Side-chain substitutions in a minibinder against a RelE/ParE family toxin

The target was a type II toxin-antitoxin system RelE/ParE family toxin: MAIYVLKPFDRNTKVDNIDDAKLCVAALEIMSGVYEANFGGGVYKKRIRLDAGKSGGARAIVAFKMDSHLYFVNGYAKSAVRHAGREISESDLQLYKQLAKQMFSMTSEQVRLAIRFGKMREVKCDG

The starting minibinder had this sequence: SLEEAKRASFLEVERLMKLYGESDSKKERKKLKIDINTNFVMFDFKYPIDTPEDKKLERTYNIIKN

Structure prediction before any mutation:
Amino acid sequence: MAIYVLKPFDRNTKVDNIDDAKLCVAALEIMSGVYEANFGGGVYKKRIRLDAGKSGGARAIVAFKMDSHLYFVNGYAKSAVRHAGREISESDLQLYKQLAKQMFSMTSEQVRLAIRFGKMREVKCDG
Amino acid sequence: SLEEAKRASFLEVERLMKLYGESDSKKERKKLKIDINTNFVMFDFKYPIDTPEDKKLERTYNIIKN
């Protein structure tokens, strides 16, 4: 299993300077059943704790399915969480489920092409 | 083929954008905006933005999104 971060996640959370270690923690938590929402279709909402373990932090939309990779599909910066609606619109949720289905079906070559095209990057989690 | 799939996806986004630009209905434009967002996000995920036409499509998407 590998962990990938899609371009929209990095773009939308740039101001929070989220390091890869925090993404690795969030991924392990999702794999252990710890998350803020399970929307079905392998789509989850997950808090990304930034520092000091305080309430708040950034939020991620994550695609994950057993026997597949984990993808940070999109994100909301800490500052945006208070002003962005906490609810994901029905149309956005259907989009995330379509993206998740596409990502779960990708071959290793399709994954390599997505990285080469700059659509996503791999996160190395080794401690 | 990759090129054929990219072309088809591009044309669908472009078709929706034309309908959006031609519509005078507030309700219809709102629905088209959702469809444009969905179709462009899928296009952008699957295919490179590397031609002048692709970049124009992306600029138009960003204008409509905002």

All structures were computer models, and the effects on binding were predicted from them rather than measured.

The first step changed proline 48 to tyrosine in the loop after the binder's second helix, where the proline rested against the target's Phe117. The variant ranked far lower than the starting design, which remained the template. It could not be placed reliably on the target, so the tyrosine's contacts were unknown. Proline offers a compact nonpolar ring and restrains the backbone, and the loop may have depended on either property.

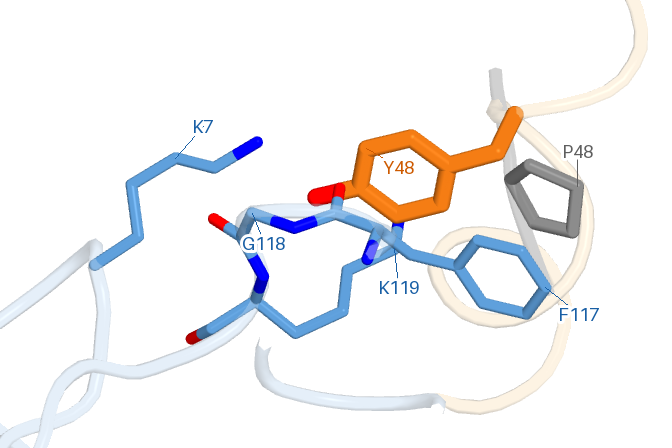
Proline 48 (gray) to tyrosine (orange), with the variant laid onto the template's pose and target residues Lys7, Phe117, Gly118 and Lys119 in blue. Only one of the repeated predictions is pictured each time, with dashes for its possible hydrogen bonds; the text follows the consensus of the predictions, so the two can differ.

The next step paired lysine 46 to arginine with tyrosine 47 to glutamate. Lys46, at the end of the binder's second helix, touched the target's Gln102, while Tyr47 in the loop made a backbone hydrogen bond to the target's Lys119. Predicted binding was much weaker, and neither substitution was kept. No dependable model of the complex emerged. Trading an aromatic ring for an acid was the more drastic change chemically, but its effect could not be separated from the arginine's.

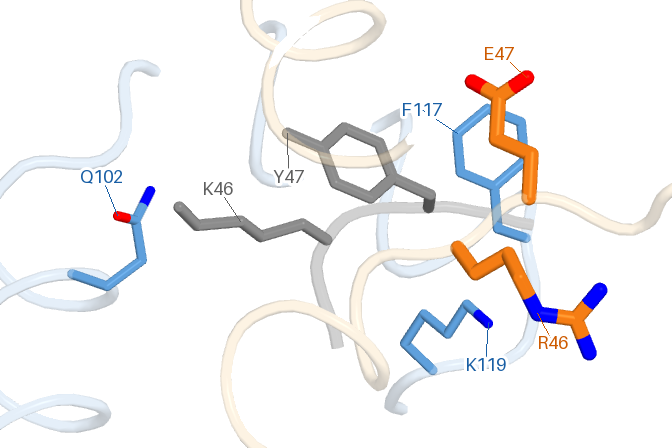
Lysine 46 to arginine and tyrosine 47 to glutamate, superimposed on the template's pose beside target residues Gln102, Phe117 and Lys119.

Phenylalanine 45 to aspartate altered a residue of the second helix that lay against the target's Leu6, Leu99, Gln102, Met103 and Met106. The substitution was predicted to be strongly deleterious, so the template kept Phe45. The variant's position on the target was uncertain. This patch is mostly hydrophobic, and burying a carboxylate there would probably strip away its water without supplying a compensating charge.

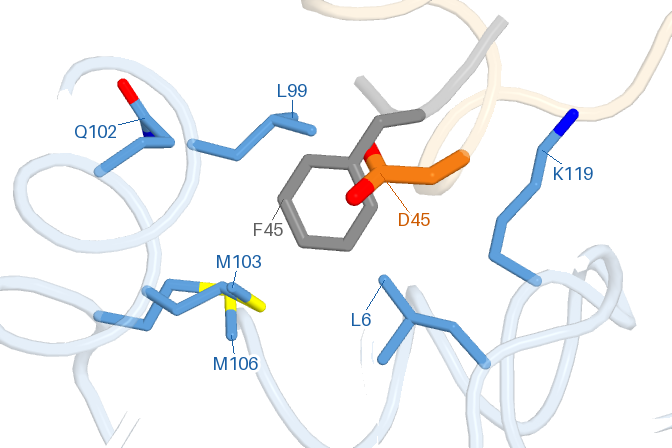
Phenylalanine 45 to aspartate, overlaid on the template's pose among target residues Leu6, Leu99, Gln102, Met103, Met106 and Lys119.

One position earlier in that helix, aspartate 44 was changed to tryptophan. The aspartate had formed both a salt bridge and a backbone hydrogen bond with the target's Lys119. Predicted affinity stayed about the same, and the template was left as it was. Trp44 preserved the backbone hydrogen bond and lay against the target's Lys7, Pro8 and Lys119. A broad ring can cover proline and the hydrocarbon part of lysine, so the added packing may have roughly offset the lost salt bridge.

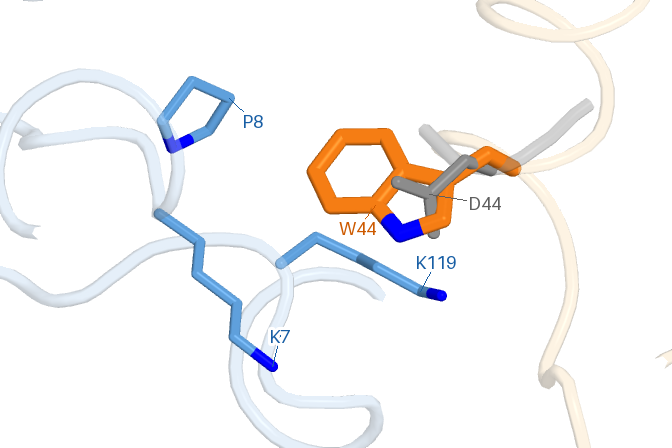
Aspartate 44 to tryptophan, with target residues Lys7, Pro8 and Lys119.

Aspartate 44 to serine replaced the same partner of the target's Lys119 with a small, uncharged polar residue. The modelled interaction got weaker, and the serine was dropped. The model gave no trustworthy set of contacts. Serine presumably surrendered the charge pairing while offering too little surface to make up for it as tryptophan might have done.

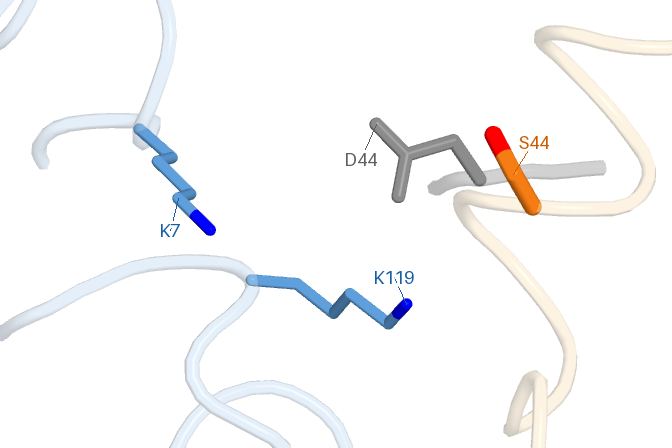
Aspartate 44 to serine, near Lys7 and Lys119 of the target.

Phenylalanine 45 to valine came next, at the binder position facing the hydrophobic patch around the target's Leu6, Leu99 and Met103. This variant ranked lower and was set aside. Its bound arrangement was unresolved, but the result suggested that nonpolar character alone was insufficient. Valine may have been too short to reach into the patch, and its branch next to the backbone is also a poor fit for a helix.

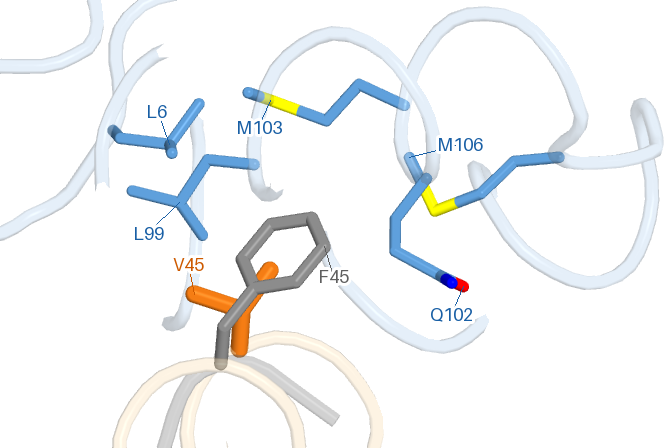
Phenylalanine 45 to valine, facing target residues Leu6, Leu99, Gln102, Met103 and Met106.

Phenylalanine 45 to tryptophan then enlarged the ring that met those target leucines and methionines. Predicted affinity decreased, leaving the template unchanged. The tryptophan's contacts could not be assigned with confidence. Since it is amply hydrophobic, the likelier difficulty was shape: its rigid double ring may have needed more room than the patch allowed.

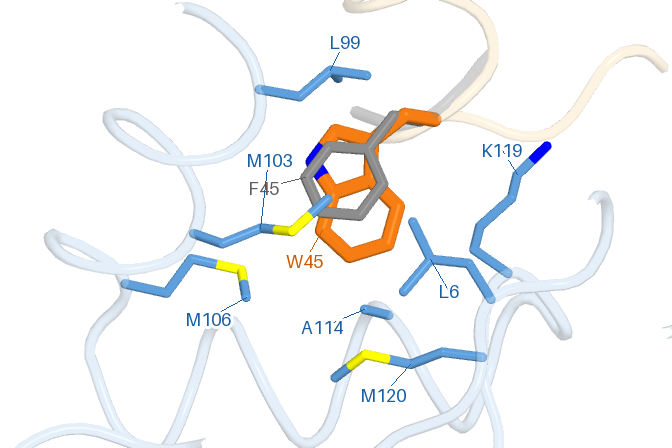
Phenylalanine 45 to tryptophan, with target residues Leu6, Leu99, Met103, Met106, Ala114, Lys119 and Met120.

Aspartate 44 to leucine put an aliphatic side chain where the binder had a salt bridge to the target's Lys119. The design ranked far lower and was not carried forward. It had no well-defined placement on the target. Leucine cannot pair with a charge, and it may have lacked the broad, flat face that let tryptophan find other contacts here.

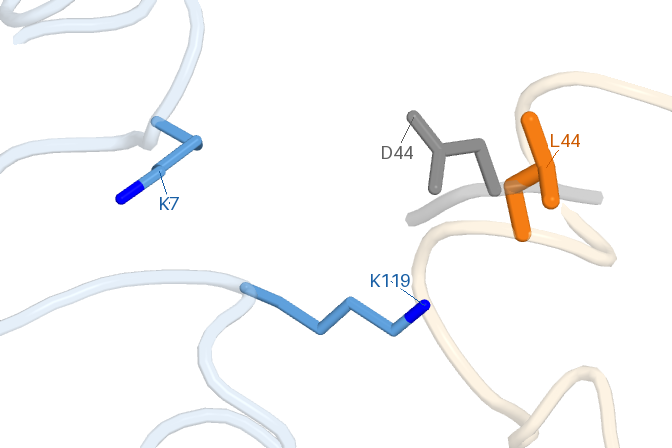
Aspartate 44 to leucine, beside the target's Lys7 and Lys119.

In the binder's loop, isoleucine 49 was changed to glutamate. The isoleucine had only grazed the target's Lys119. The modelled interaction became much weaker, so Ile49 stayed. No reliable complex was obtained, and so slight an original contact did not explain the size of the loss. One possibility is that a charged residue disturbed the loop's own conformation.

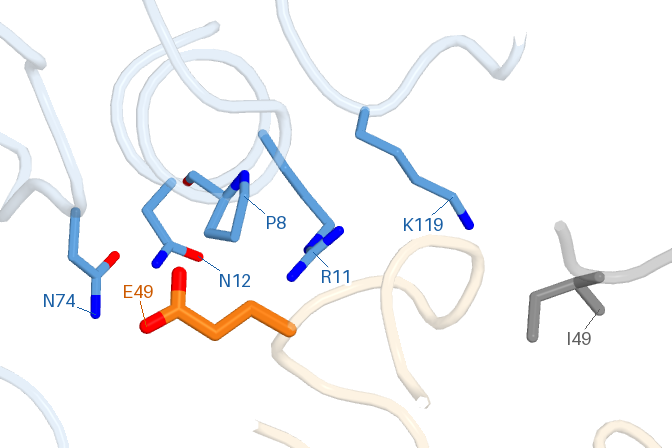
Isoleucine 49 to glutamate, laid onto the template's pose with target residues Pro8, Arg11, Asn12, Asn74 and Lys119.

Aspartate 44 to glutamate kept the negative charge that paired with the target's Lys119 and lengthened the side chain by a methylene group. It was predicted to be strongly deleterious and was discarded. The binding geometry was left in doubt, so no contacts accounted for the result. Charge alone was evidently not enough. Aspartate may have held its carboxylate at a particularly suitable distance, although the tolerance of tryptophan argued against a simple limit on size.

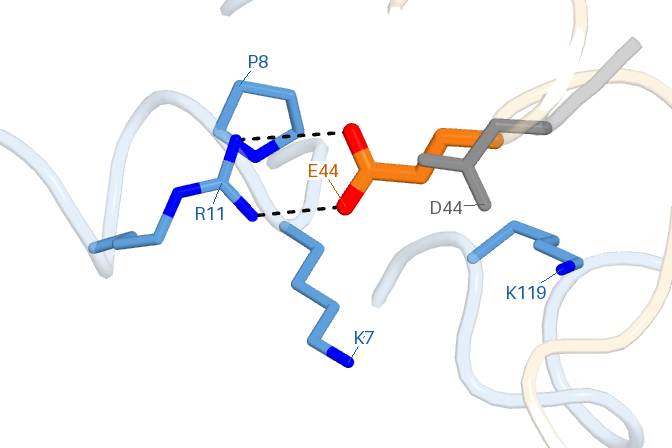
Aspartate 44 to glutamate, with Lys7, Pro8, Arg11 and Lys119 of the target.

Isoleucine 49 to valine trimmed a carbon from the loop residue that brushed the target's Lys119. The substitution was predicted to be neutral, and the template retained isoleucine. Val49 made the same marginal contact. Unlike glutamate, valine is nonpolar and branched much as isoleucine is, which may have been enough to preserve the local structure.

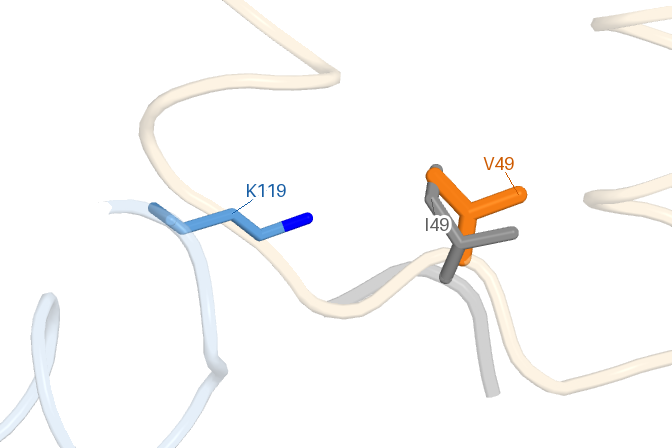
Isoleucine 49 to valine, next to the target's Lys119.

Methionine 42 to leucine was combined with tyrosine 47 to glutamine. From the second helix, Met42 had reached the target's Leu99 and Gln102, while the loop's Tyr47 had its backbone hydrogen bond to the target's Lys119. Predicted affinity decreased sharply, and both original residues stayed. The variant could not be positioned with any certainty. Methionine's flexible reach might have mattered, or the tyrosine ring might have supported the loop, but this step could not distinguish the two.

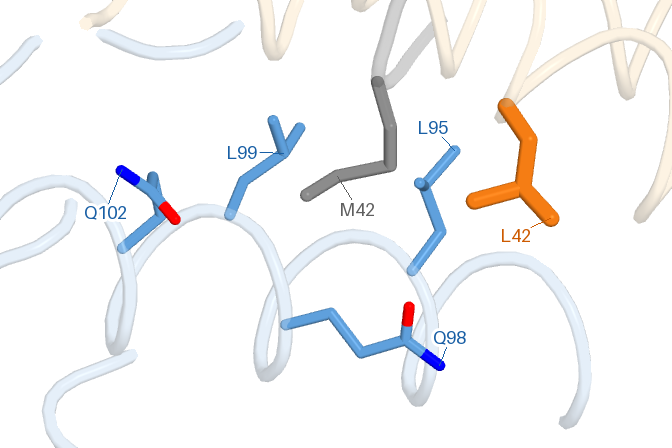
Methionine 42 to leucine, superimposed on the template's pose with target residues Leu95, Gln98, Leu99 and Gln102.

Another pair changed phenylalanine 45 to tyrosine and lysine 46 to methionine. These neighbours in the binder's helix had contacted the target's hydrophobic patch and its Gln102, respectively. Predicted binding was weaker, so the pair was not adopted. Its contacts were too uncertain to interpret. A tyrosine hydroxyl could be costly among nonpolar side chains, though removing the lysine's charge might also have contributed.

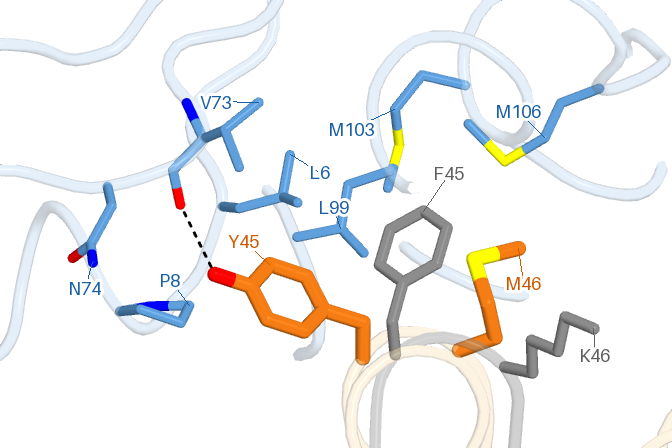
Phenylalanine 45 to tyrosine and lysine 46 to methionine, with target residues Leu6, Pro8, Val73, Asn74, Leu99, Met103 and Met106.

Phenylalanine 45 to leucine exchanged the ring that touched the target's Leu6, Leu99, Gln102, Met103 and Met106 for a smaller aliphatic group. Predicted affinity increased greatly, and this variant became the template. Leu45 settled against the target's Met103 and Met106. Elsewhere, the binder's Met42 gained a contact with the target's Met103, and the binder's Ile34 gained one with the target's Gln94. Leucine itself touched less of the target than phenylalanine had, so the benefit probably came from letting the whole helix sit better. It reaches farther than valine, is less bulky than the aromatic residues and carries no charge, a reading consistent with the other substitutions here.

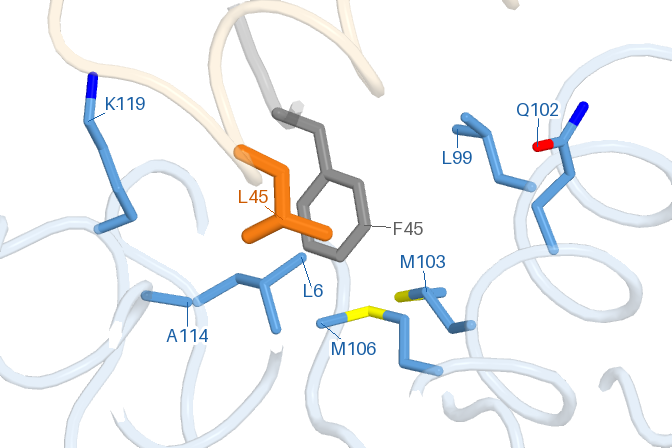
Phenylalanine 45 to leucine, among target residues Leu6, Leu99, Gln102, Met103, Met106, Ala114 and Lys119.

On the Leu45 template, phenylalanine 10 to arginine was made together with valine 41 to isoleucine. Phe10, in the binder's first helix, had no persistent contact with the target, whereas Val41, in the second, touched the target's Leu99. The variant ranked far higher, and both substitutions joined Leu45 in a new template. Ile41 contacted the target's Leu95 as well as Leu99, while Arg10 found no lasting partner on the target. Isoleucine's extra carbon plausibly filled space beside those leucines. Arginine could have helped indirectly through the binder's fold or overall charge, however, and neither substitution was tested alone.

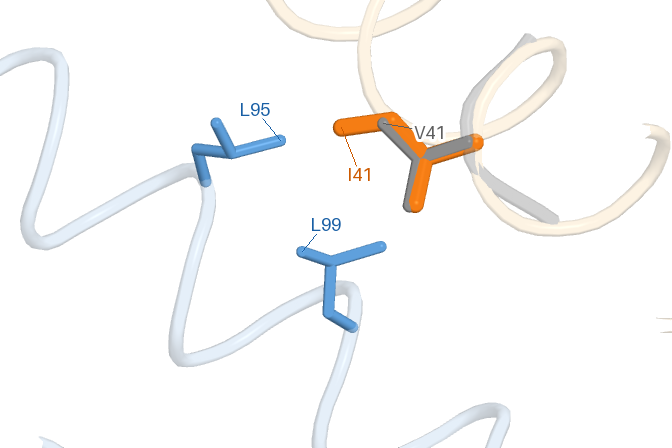
Valine 41 to isoleucine, with the target's Leu95 and Leu99.

Lysine 46 to isoleucine followed at the end of the second helix, where the lysine now leaned on the target's Met106. The modelled interaction got weaker, and the template kept Lys46. Ile46 touched the target's Met106, Gln110 and Leu113, and the binder's Leu45 added contacts with the target's Ala114 and Lys119. Farther back along the helix, the binder's Ile34 lost its contact with the target's Ser91. Closer packing at one end may have tilted the other end away, or isoleucine may have suited the helix end less well than lysine. Additional local contacts did not guarantee a better interface overall.

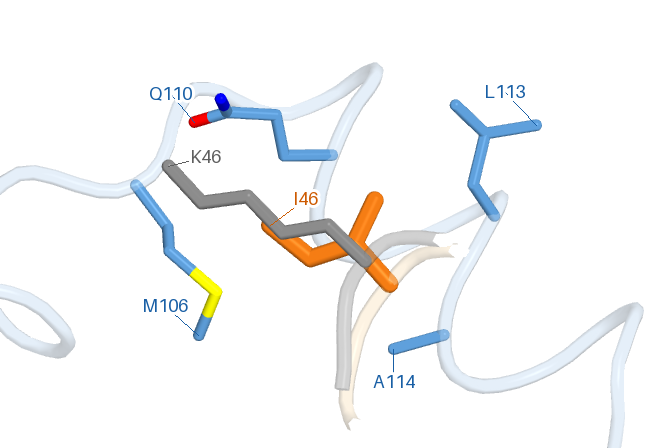
Lysine 46 to isoleucine, beside target residues Met106, Gln110, Leu113 and Ala114.

Tyrosine 47 to glutamate and proline 48 to tyrosine were then combined in the loop. In the template, Tyr47 still made its backbone hydrogen bond to the target's Lys119, and Pro48 still met the target's Phe117. Together the substitutions were predicted to be strongly deleterious, and neither was retained. The model did not settle on a convincing complex. Each had already appeared in a variant that ranked far lower, and the revised helix apparently could not compensate for altering this loop.

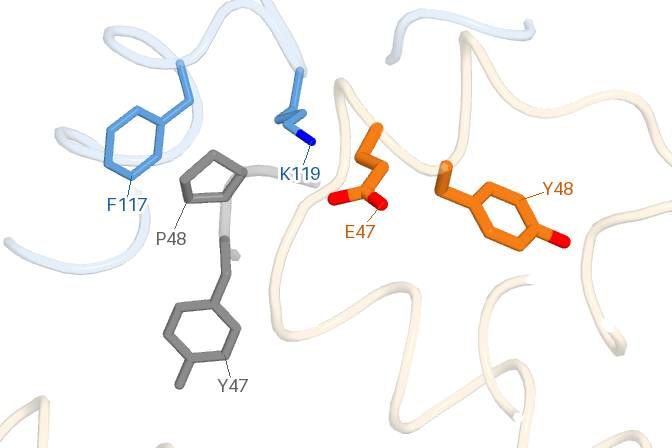
Tyrosine 47 to glutamate and proline 48 to tyrosine, overlaid on the template's pose with target residues Phe117 and Lys119.

Threonine 38 to tyrosine was paired with proline 48 to phenylalanine. Thr38, in the second helix, lay against the target's Gln98 and hydrogen-bonded to it, while Pro48 supplied the loop's contact with the target's Phe117. Predicted binding was far weaker, and the template stood. No new contacts could be established reliably. A large ring at position 38 might have crowded the target's helix, and losing proline might have loosened the loop, so either or both could have been responsible.

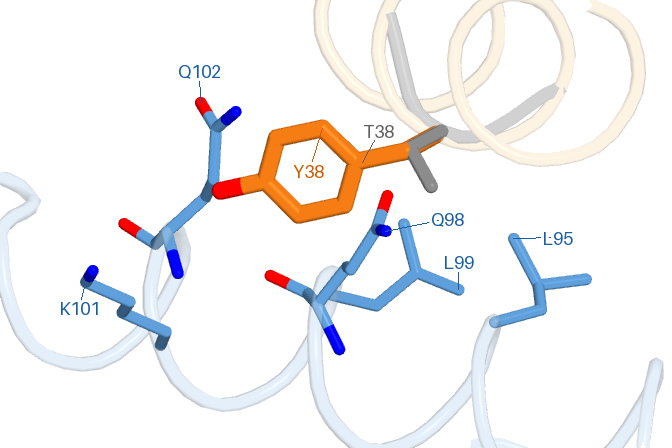
Threonine 38 to tyrosine, laid onto the template's pose with target residues Leu95, Gln98, Leu99, Lys101 and Gln102.

The best design overall carried phenylalanine 10 to arginine, valine 41 to isoleucine and phenylalanine 45 to leucine. It ranked far higher than the start, and its interface was predicted with confidence. Its sequence was: SLEEAKRASRLEVERLMKLYGESDSKKERKKLKIDINTNFIMFDLKYPIDTPEDKKLERTYNIIKN

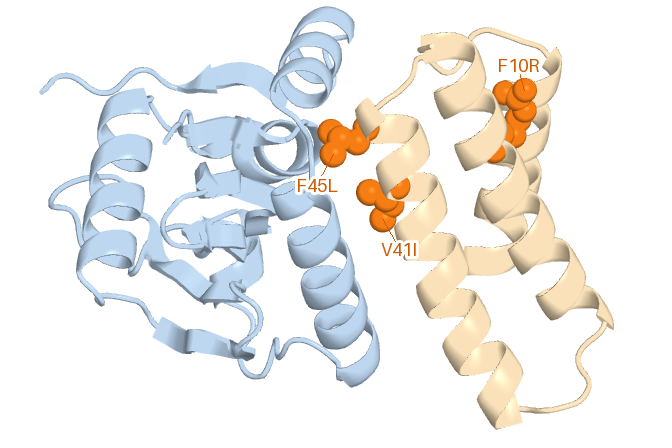
The whole final complex, with the target in pale blue, the binder in pale orange and the side chains that differ from the start as orange spheres.

Against this target, the predictions favored a binder helix presenting medium-sized hydrophobic side chains. In the best design, Ile41 met the target's Leu95 and Leu99, Met42 spanned its Leu99, Gln102, Met103 and Met106, and Leu45 fitted against its Leu6, Met103 and Met106. Leucine at position 45 had the clearest support, since aspartate, valine, phenylalanine and tryptophan all ranked below it. Isoleucine at position 41 was favored only in company with Arg10. Earlier in the binder's helix, Asp35 and Thr38 hydrogen-bonded to the target's Gln98, Ile34 touched its Ser91 and Gln94, and Asn37 touched its Leu95, though none of these positions was varied alone.

Around the helix end, the predictions favored keeping the binder's Asp44 and Tyr47 for their bonds to the target's Lys119, Lys46 beside its Met106, and Pro48 against its Phe117. Tryptophan was tolerated at position 44 and valine at position 49. The predictions argued against serine, leucine or even glutamate at position 44, isoleucine at 46 and glutamate at 49. Every variant that replaced Tyr47 or Pro48 also ranked far lower, although Tyr47 was only ever changed alongside another residue.